Substitutions in a nanobody against a pentapeptide repeat protein

The target is a pentapeptide repeat-containing protein from a Myxococcales bacterium, possibly a single domain of it: MPRTRFTGATLERCRMTDANLQQADLHRATLREIDLRGADLRGADLRGAELAGVDLRCADLRGARLEGLRASDLAIMGARIQPEQRQLLSAAGISEEDLELTAPVR

The starting nanobody (VHH) is: QVQLQESGGGLVQPGGSLRLSCAASGDISNVLMAGWYRQAPGHQRELVAVKMSDDITKYTESVKGRFTISRDNARKMVYLQMNSLKPEDTAVYYCNALIRHRSRRGVYSEDYWGQGTQVTVSS

Computed backbone of the complex, before any changes:
Amino acid sequence: MPRTRFTGATLERCRMTDANLQQADLHRATLREIDLRGADLRGADLRGAELAGVDLRCADLRGARLEGLRASDLAIMGARIQPEQRQLLSAAGISEEDLELTAPVR
Amino acid sequence: QVQLQESGGGLVQPGGSLRLSCAASGDISNVLMAGWYRQAPGHQRELVAVKMSDDITKYTESVKGRFTISRDNARKMVYLQMNSLKPEDTAVYYCNALIRHRSRRGVYSEDYWGQGTQVTVSS
Repeated sequence: MPRTRFTGATLERCRMTDANLQQADLHRATLREIDLRGADLRGADLRGAELAGVDLRCADLRGARLEGLRASDLAIMGARIQPEQRQLLSAAGISEEDLELTAPVR
Repeated sequence: QVQLQESGGGLVQPGGSLRLSCAASGDISNVLMAGWYRQAPGHQRELVAVKMSDDITKYTESVKGRFTISRDNARKMVYLQMNSLKPEDTAVYYCNALIRHRSRRGVYSEDYWGQGTQVTVSS
């Protein structure tokens, strides 16, 4: 569902593995216990979003906007990220140990 | 349906080597991530090594330089070469894969686990 608008929405306990969320508007959305394994989030707007208990393993975050993101209990192993996103993910609350398990794209 | 089966565990002296194998069967056409975890009695299962579809490989710090993960797609195998083994490496080792599937309901991904193989490094 590319370009889907979730601005300010609260999503809970959804299974969205491999979802096509390219360019999705998740600005200030709250995601709780969401399964996004392998999801395509390229270009998605996650500014100011809150992610609690979200599984992003192997998700593609290239081009996603992450300013102001807050995260707790986030699984991120194997997620494709760009180098400039690392600092924003750290600021969101993701540990350096977990960030080392991401798949940075050069 | 996917099944994973580990082999190659056993008893070894400190400083020794073992090679673990994980044979995969079923629909494994799109493996997003495959790896090895281990669990000692009374402890949580921990990551040992993971190989991603982009040829990126990561290891937990305690095994870097001693363990090597590799994959043979033609034989549907994932391996863990364990060198310079220490008593603290004693654990049950599990193979894991995150695999993407296509069905008439769409695309989905699932985690699969083997039943484990015991590695014991005697002091």

Numbering runs sequentially along each chain, not by an antibody scheme. The structures and binding effects here are computed, so treat them as plausible estimates rather than measurements.

The site is mostly loops. The nanobody's CDR3 meets a polar patch formed by the target's Arg15, Thr17, Asp18, Arg37, Gly38 and Arg57. CDR1, CDR2 and framework Leu47 cover a greasier stretch around the target's Cys58, Met77, Gly78 and Ala103, extending to Glu100 and Leu101 in a helix. Every substitution is in the nanobody, and each mutant is built on and compared with the running best, initially the starting design.

1. Isoleucine goes in place of Leu32, a CDR1 residue resting on target Cys58. Predicted affinity falls sharply, and the mutant has no reliable pose. Both side chains are equally large and greasy, so the position of the branch probably matters.

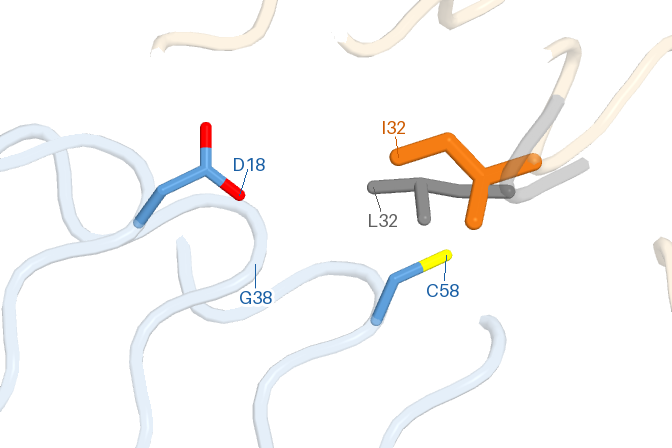
Isoleucine in place of Leu32 near target Asp18, Gly38 and Cys58, with the old side chain gray, the new one orange and target residues blue. Only one of the repeated predictions is pictured each time, with dashes for its possible hydrogen bonds; some don't hold up in repeat predictions, and the text doesn't count them.

2. CDR3 takes methionine in place of both Leu98 and Arg100, glycine in place of Val107 and threonine in place of Ser109. Leu98 touches target Arg37 and Cys58, while the other three converge on target Asp18. The set is expected to hurt badly. Met100 still touches Asp18 but loses the salt bridge to it and a hydrogen bond to the backbone of target Gly38. Gly107 hardly reaches the target, and nanobody Val50 leaves target Met77. The lost charge pair is a plausible cause, though it is not isolated.

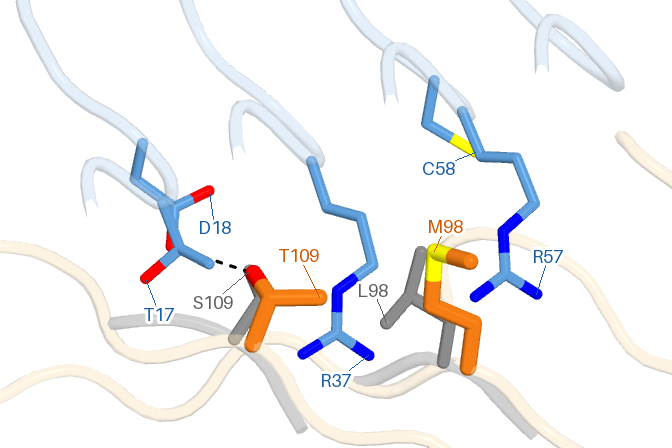
Threonine in place of Ser109 and methionine in place of Leu98, with target Thr17, Asp18, Arg37, Arg57 and Cys58.

3. Glycine goes in place of Glu110, the CDR3 salt-bridge partner of target Arg15. Predicted affinity drops steeply, and no convincing pose emerges. Glycine removes the charge and may also loosen the loop.

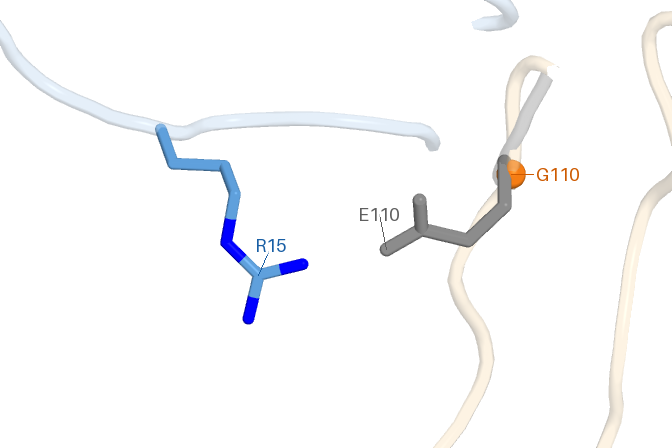
Glycine in place of Glu110, with target Arg15.

4. This mutant has leucine in place of both Met33 and Met52, valine in place of Lys58 and phenylalanine in place of His101. Met33 lies against target Arg57, Cys58 and Met77, Met52 against target Gly78, and Lys58 against target Glu100 and Leu101, while His101 has no steady partner. A large fall in affinity is predicted. Without a dependable pose, the contacts cannot say which substitution is responsible.

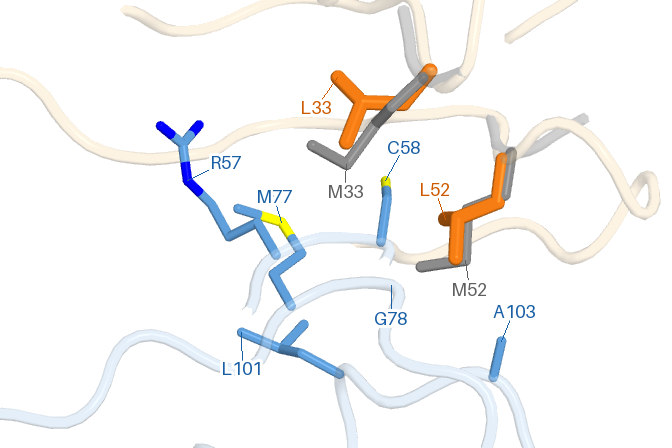
Leucine in place of Met52 and Met33, overlaid on the earlier design's pose, with target Arg57, Cys58, Met77, Gly78, Leu101 and Ala103.

5. Alanine goes in place of Ser53, a CDR2 residue with no lasting target contact. Predicted affinity rises, and this becomes the running best. Ala53 only grazes target Arg80, which hardly explains the gain.

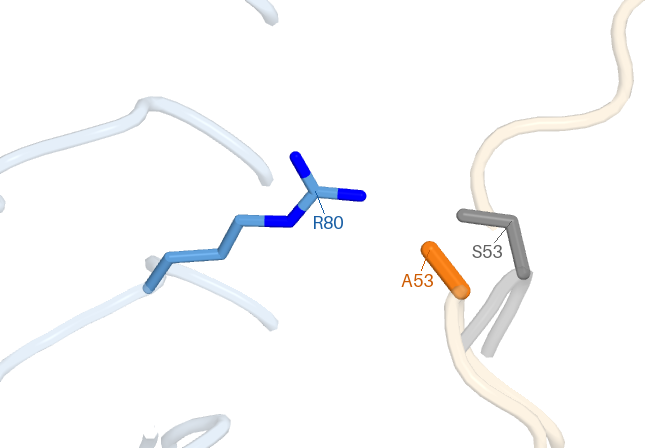
Alanine in place of Ser53, with target Arg80.

6. With Ala53 carried forward, histidine goes in place of Asp54, glycine in place of Ser109, arginine in place of Glu110 and tyrosine in place of Asp111. In the running best, Asp54 pairs with target Arg80, Glu110 with target Arg15, and Asp111 with target Arg37 and Arg57. Ser109 hydrogen-bonds to target Arg15, Thr17 and Asp18. Modelled affinity falls a long way, leaving the pose uncertain. Removing three acids and adding a positive charge probably suits this arginine-rich surface poorly.

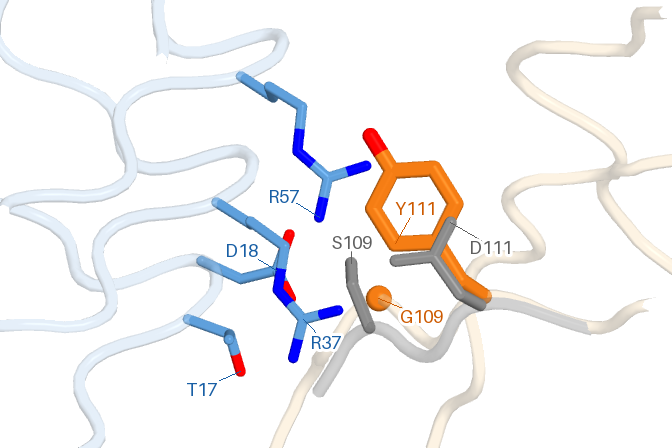
Glycine in place of Ser109 and tyrosine in place of Asp111, overlaid on the earlier design's pose, with target Thr17, Asp18, Arg37 and Arg57.

7. Here tyrosine is in place of Leu32, methionine in place of Val50, arginine in place of Val107 and histidine in place of Tyr108. The first three originals touch target Cys58, Met77 and Asp18 respectively, and Tyr108 brushes the polar patch. The combination is expected to hurt greatly, and it yields no trustworthy pose. Extra bulk at 32 or 50 may crowd the interface, but neither is tested separately.

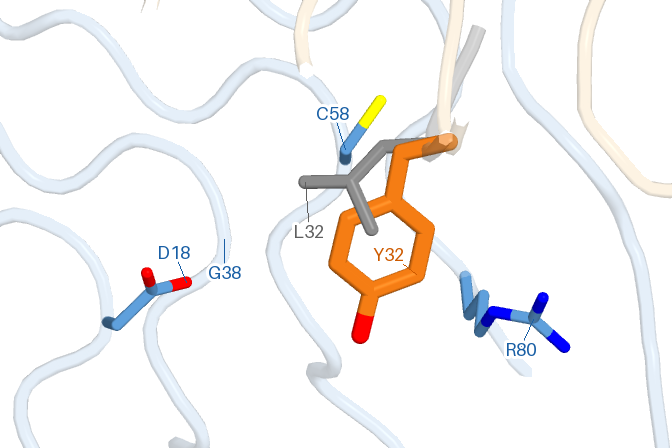
Tyrosine in place of Leu32, with target Asp18, Gly38, Cys58 and Arg80.

8. Glycine goes in place of both Asp54 and Asp111, and methionine in place of both Ser109 and Glu110. The three acids pair with target arginines, and the serine hydrogen-bonds to the polar patch. Predicted affinity falls heavily, with no settled pose. Unlike mutant 6, this adds no positive residue, which suggests that losing the original side chains is damaging enough.

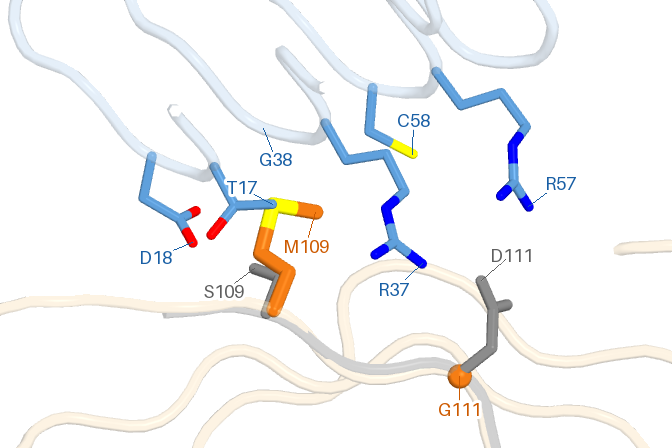
Methionine in place of Ser109 and glycine in place of Asp111, overlaid on the earlier design's pose, with target Thr17, Asp18, Arg37, Gly38, Arg57 and Cys58.

9. Phenylalanine goes in place of Leu98, which sits against target Arg37 and Cys58. The predicted loss of affinity is large. The ring keeps both contacts, but nanobody Ser109 loses its backbone hydrogen bond to target Thr17. A rigid, bulky ring may nudge CDR3 out of position.

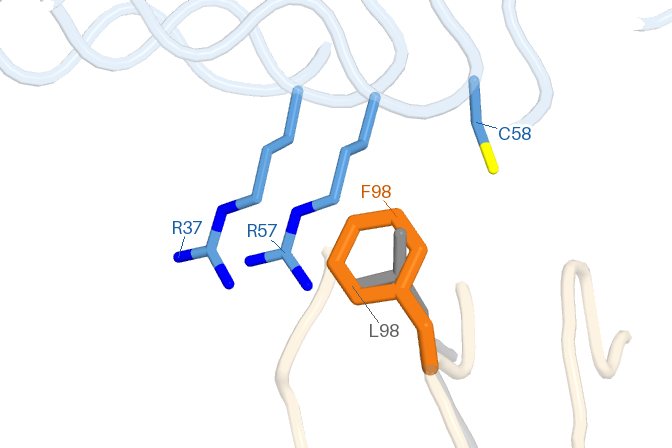
Phenylalanine in place of Leu98, with target Arg37, Arg57 and Cys58.

10. This mutant puts alanine in place of Val31, isoleucine in place of Met52, serine in place of Ala53 and proline in place of Val107. Val31 has no steady contact, Met52 now touches target Gly78 and Ala103, Ala53 grazes target Arg80, and Val107 leans on target Asp18. Predicted affinity is about unchanged, so the running best stays. Ile52 keeps Gly78 and Pro107 keeps Asp18, while Ala31 and Ser53 make no lasting contact. The set seems tolerated, although gains and losses could be cancelling.

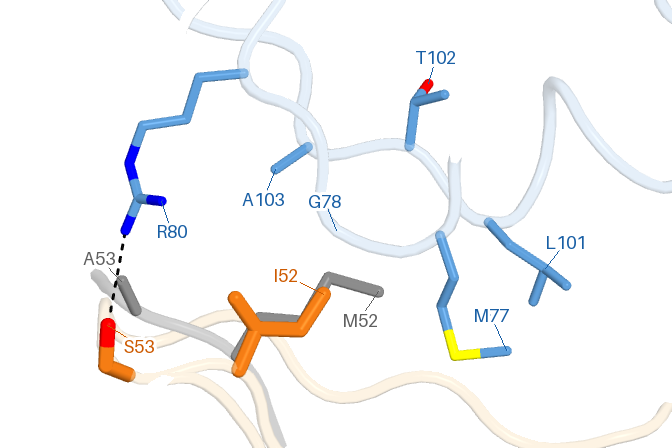
Isoleucine in place of Met52 and serine in place of Ala53, with target Met77, Gly78, Arg80, Leu101, Thr102 and Ala103.

11. Valine goes in place of both Ile56 and Leu98, glutamine in place of Arg100 and glycine in place of Ser109. Ile56 covers target Ala103, Leu98 meets target Arg37 and Cys58, and the other two bond to target Asp18. Computed affinity falls sharply, and the mutant cannot be placed reliably. As in mutant 2, losing the charge at 100 is a suspect, alongside the smaller side chains elsewhere.

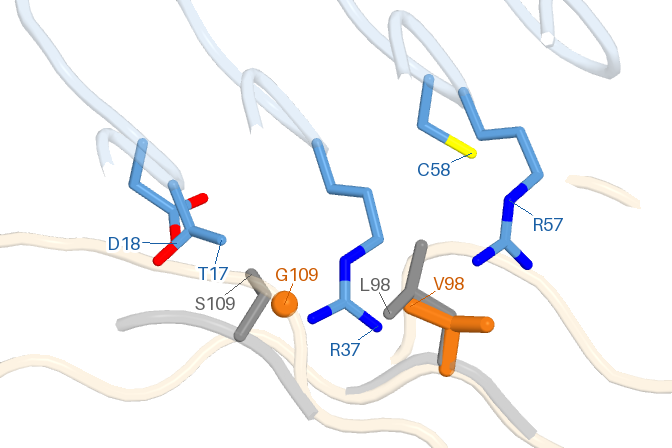
Glycine in place of Ser109 and valine in place of Leu98, overlaid on the earlier design's pose, with target Thr17, Asp18, Arg37, Arg57 and Cys58.

12. Methionine alone goes in place of Leu98, the neighbour of target Arg37 and Cys58. Predicted affinity holds about level, and the substitution is not kept. Met98 retains both contacts and adds target Arg57. A flexible chain apparently fits where phenylalanine does not, and the loss in mutant 2 probably involves its other substitutions.

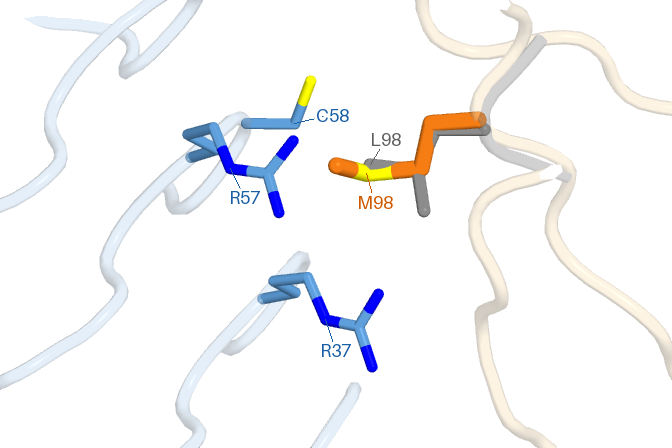
Methionine in place of Leu98, with target Arg37, Arg57 and Cys58.

13. Threonine goes in place of Ser109, which hydrogen-bonds through its backbone to target Arg15, Thr17 and Asp18, and through its hydroxyl to Asp18. This is expected to hurt. The hydroxyl bond survives, but the Thr17 bond goes, as does the contact between nanobody Met52 and target Ala103. In this background, the added methyl may shift how the nanobody sits.

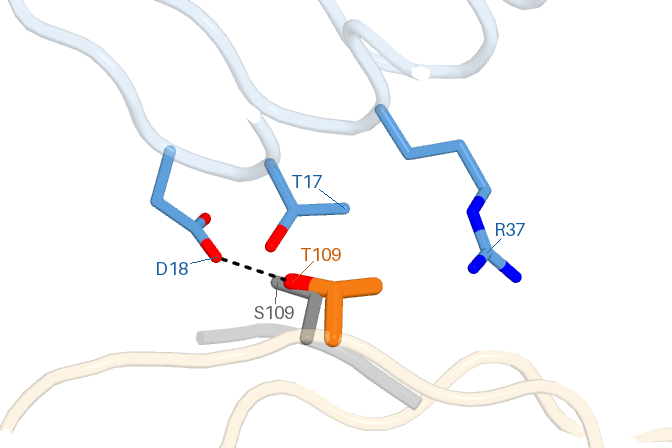
Threonine in place of Ser109, with target Thr17, Asp18 and Arg37.

14. Serine goes in place of CDR2's Lys58, which hydrogen-bonds to the backbone of target Glu100 and lies along target Leu101. Predicted affinity plunges, and no clear pose remains. Serine is probably too short for either job, as the valine in mutant 4 may be.

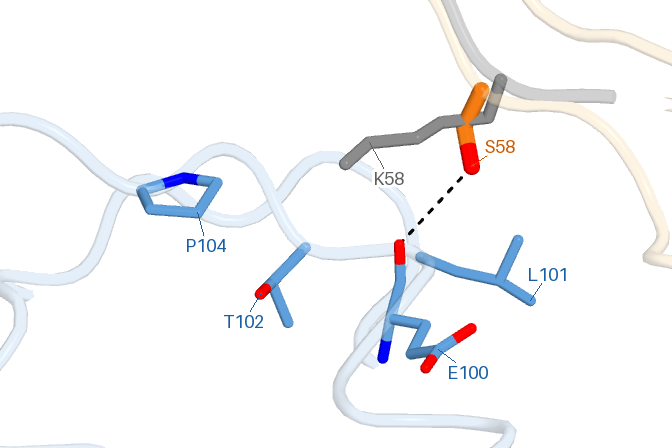
Serine in place of Lys58, with target Glu100, Leu101, Thr102 and Pro104.

15. This mutant has leucine in place of Met33, isoleucine in place of Met52, arginine in place of Val107 and threonine in place of Ser109. Met33 touches target Arg57, Cys58 and Met77, Met52 touches target Gly78 and Ala103, and the other two meet the target loop bearing Asp18. Predicted affinity rises, and all four join the running best. Leu33 gives up Arg57, Ile52 gives up Ala103, and Arg107 rests on Asp18 without a salt bridge. Thr109 now keeps all of serine's hydrogen bonds, including the one to target Thr17. Since threonine alone is unfavourable, its companions may help accommodate it, but no single substitution can take the credit.

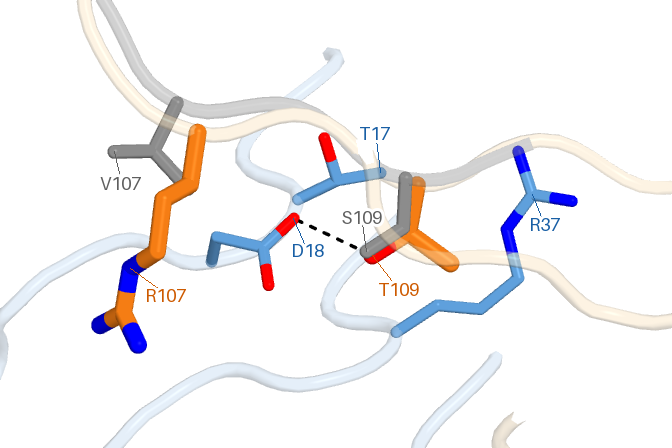
Threonine in place of Ser109 and arginine in place of Val107, with target Thr17, Asp18 and Arg37.

16. Tyrosine goes in place of Arg105, a CDR3 residue without a steady target contact. Predicted affinity scarcely moves, and arginine stays. Tyrosine finds no partner either, so this position probably lies outside the interface.

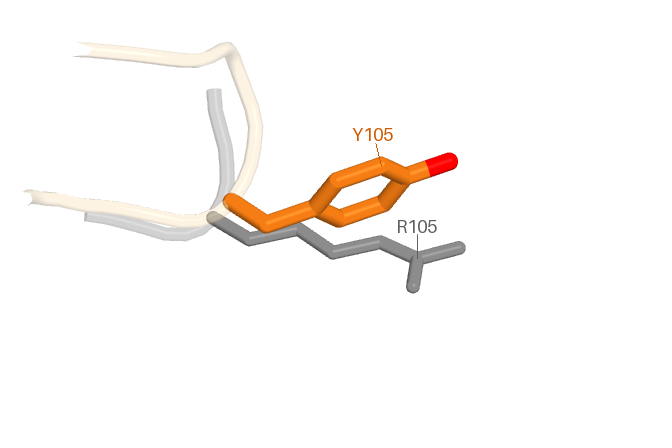
Tyrosine in place of Arg105, with no target residue near enough to draw.

The best design overall is mutant 15, with predicted affinity far above the start and a confidently modelled interface. It carries Leu33, Ile52, Ala53, Arg107 and Thr109: QVQLQESGGGLVQPGGSLRLSCAASGDISNVLLAGWYRQAPGHQRELVAVKIADDITKYTESVKGRFTISRDNARKMVYLQMNSLKPEDTAVYYCNALIRHRSRRGRYTEDYWGQGTQVTVSS

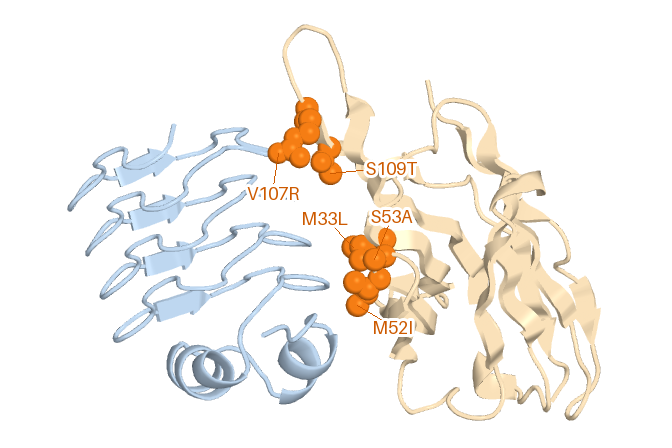
The whole final complex, with the target pale blue, the nanobody pale orange and side chains that differ from the start as orange spheres.

The predictions favor a CDR3 that complements the target's charges: Glu110 for target Arg15, Asp111 for target Arg37 and Arg57 (despite the like charge of target Asp55 nearby), and Arg100 for target Asp18. Of these, only Glu110 is tested alone. Position 109 suits a small hydroxyl residue whose backbone bonds to the same patch, with threonine favored only alongside Leu33, Ile52 and Arg107.

Elsewhere, they favor aliphatic side chains: leucines at 32, 33 and 98 around target Cys58, Leu47 and Val50 on target Met77, and Ile52 and Ile56 on target Gly78 and Ala103. Methionine also serves at 98, alanine is favored at 53, and Lys58 supplies the reach to the target's helix. They argue against stripping the charge pairs, shortening Lys58, or putting isoleucine at 32 or phenylalanine at 98.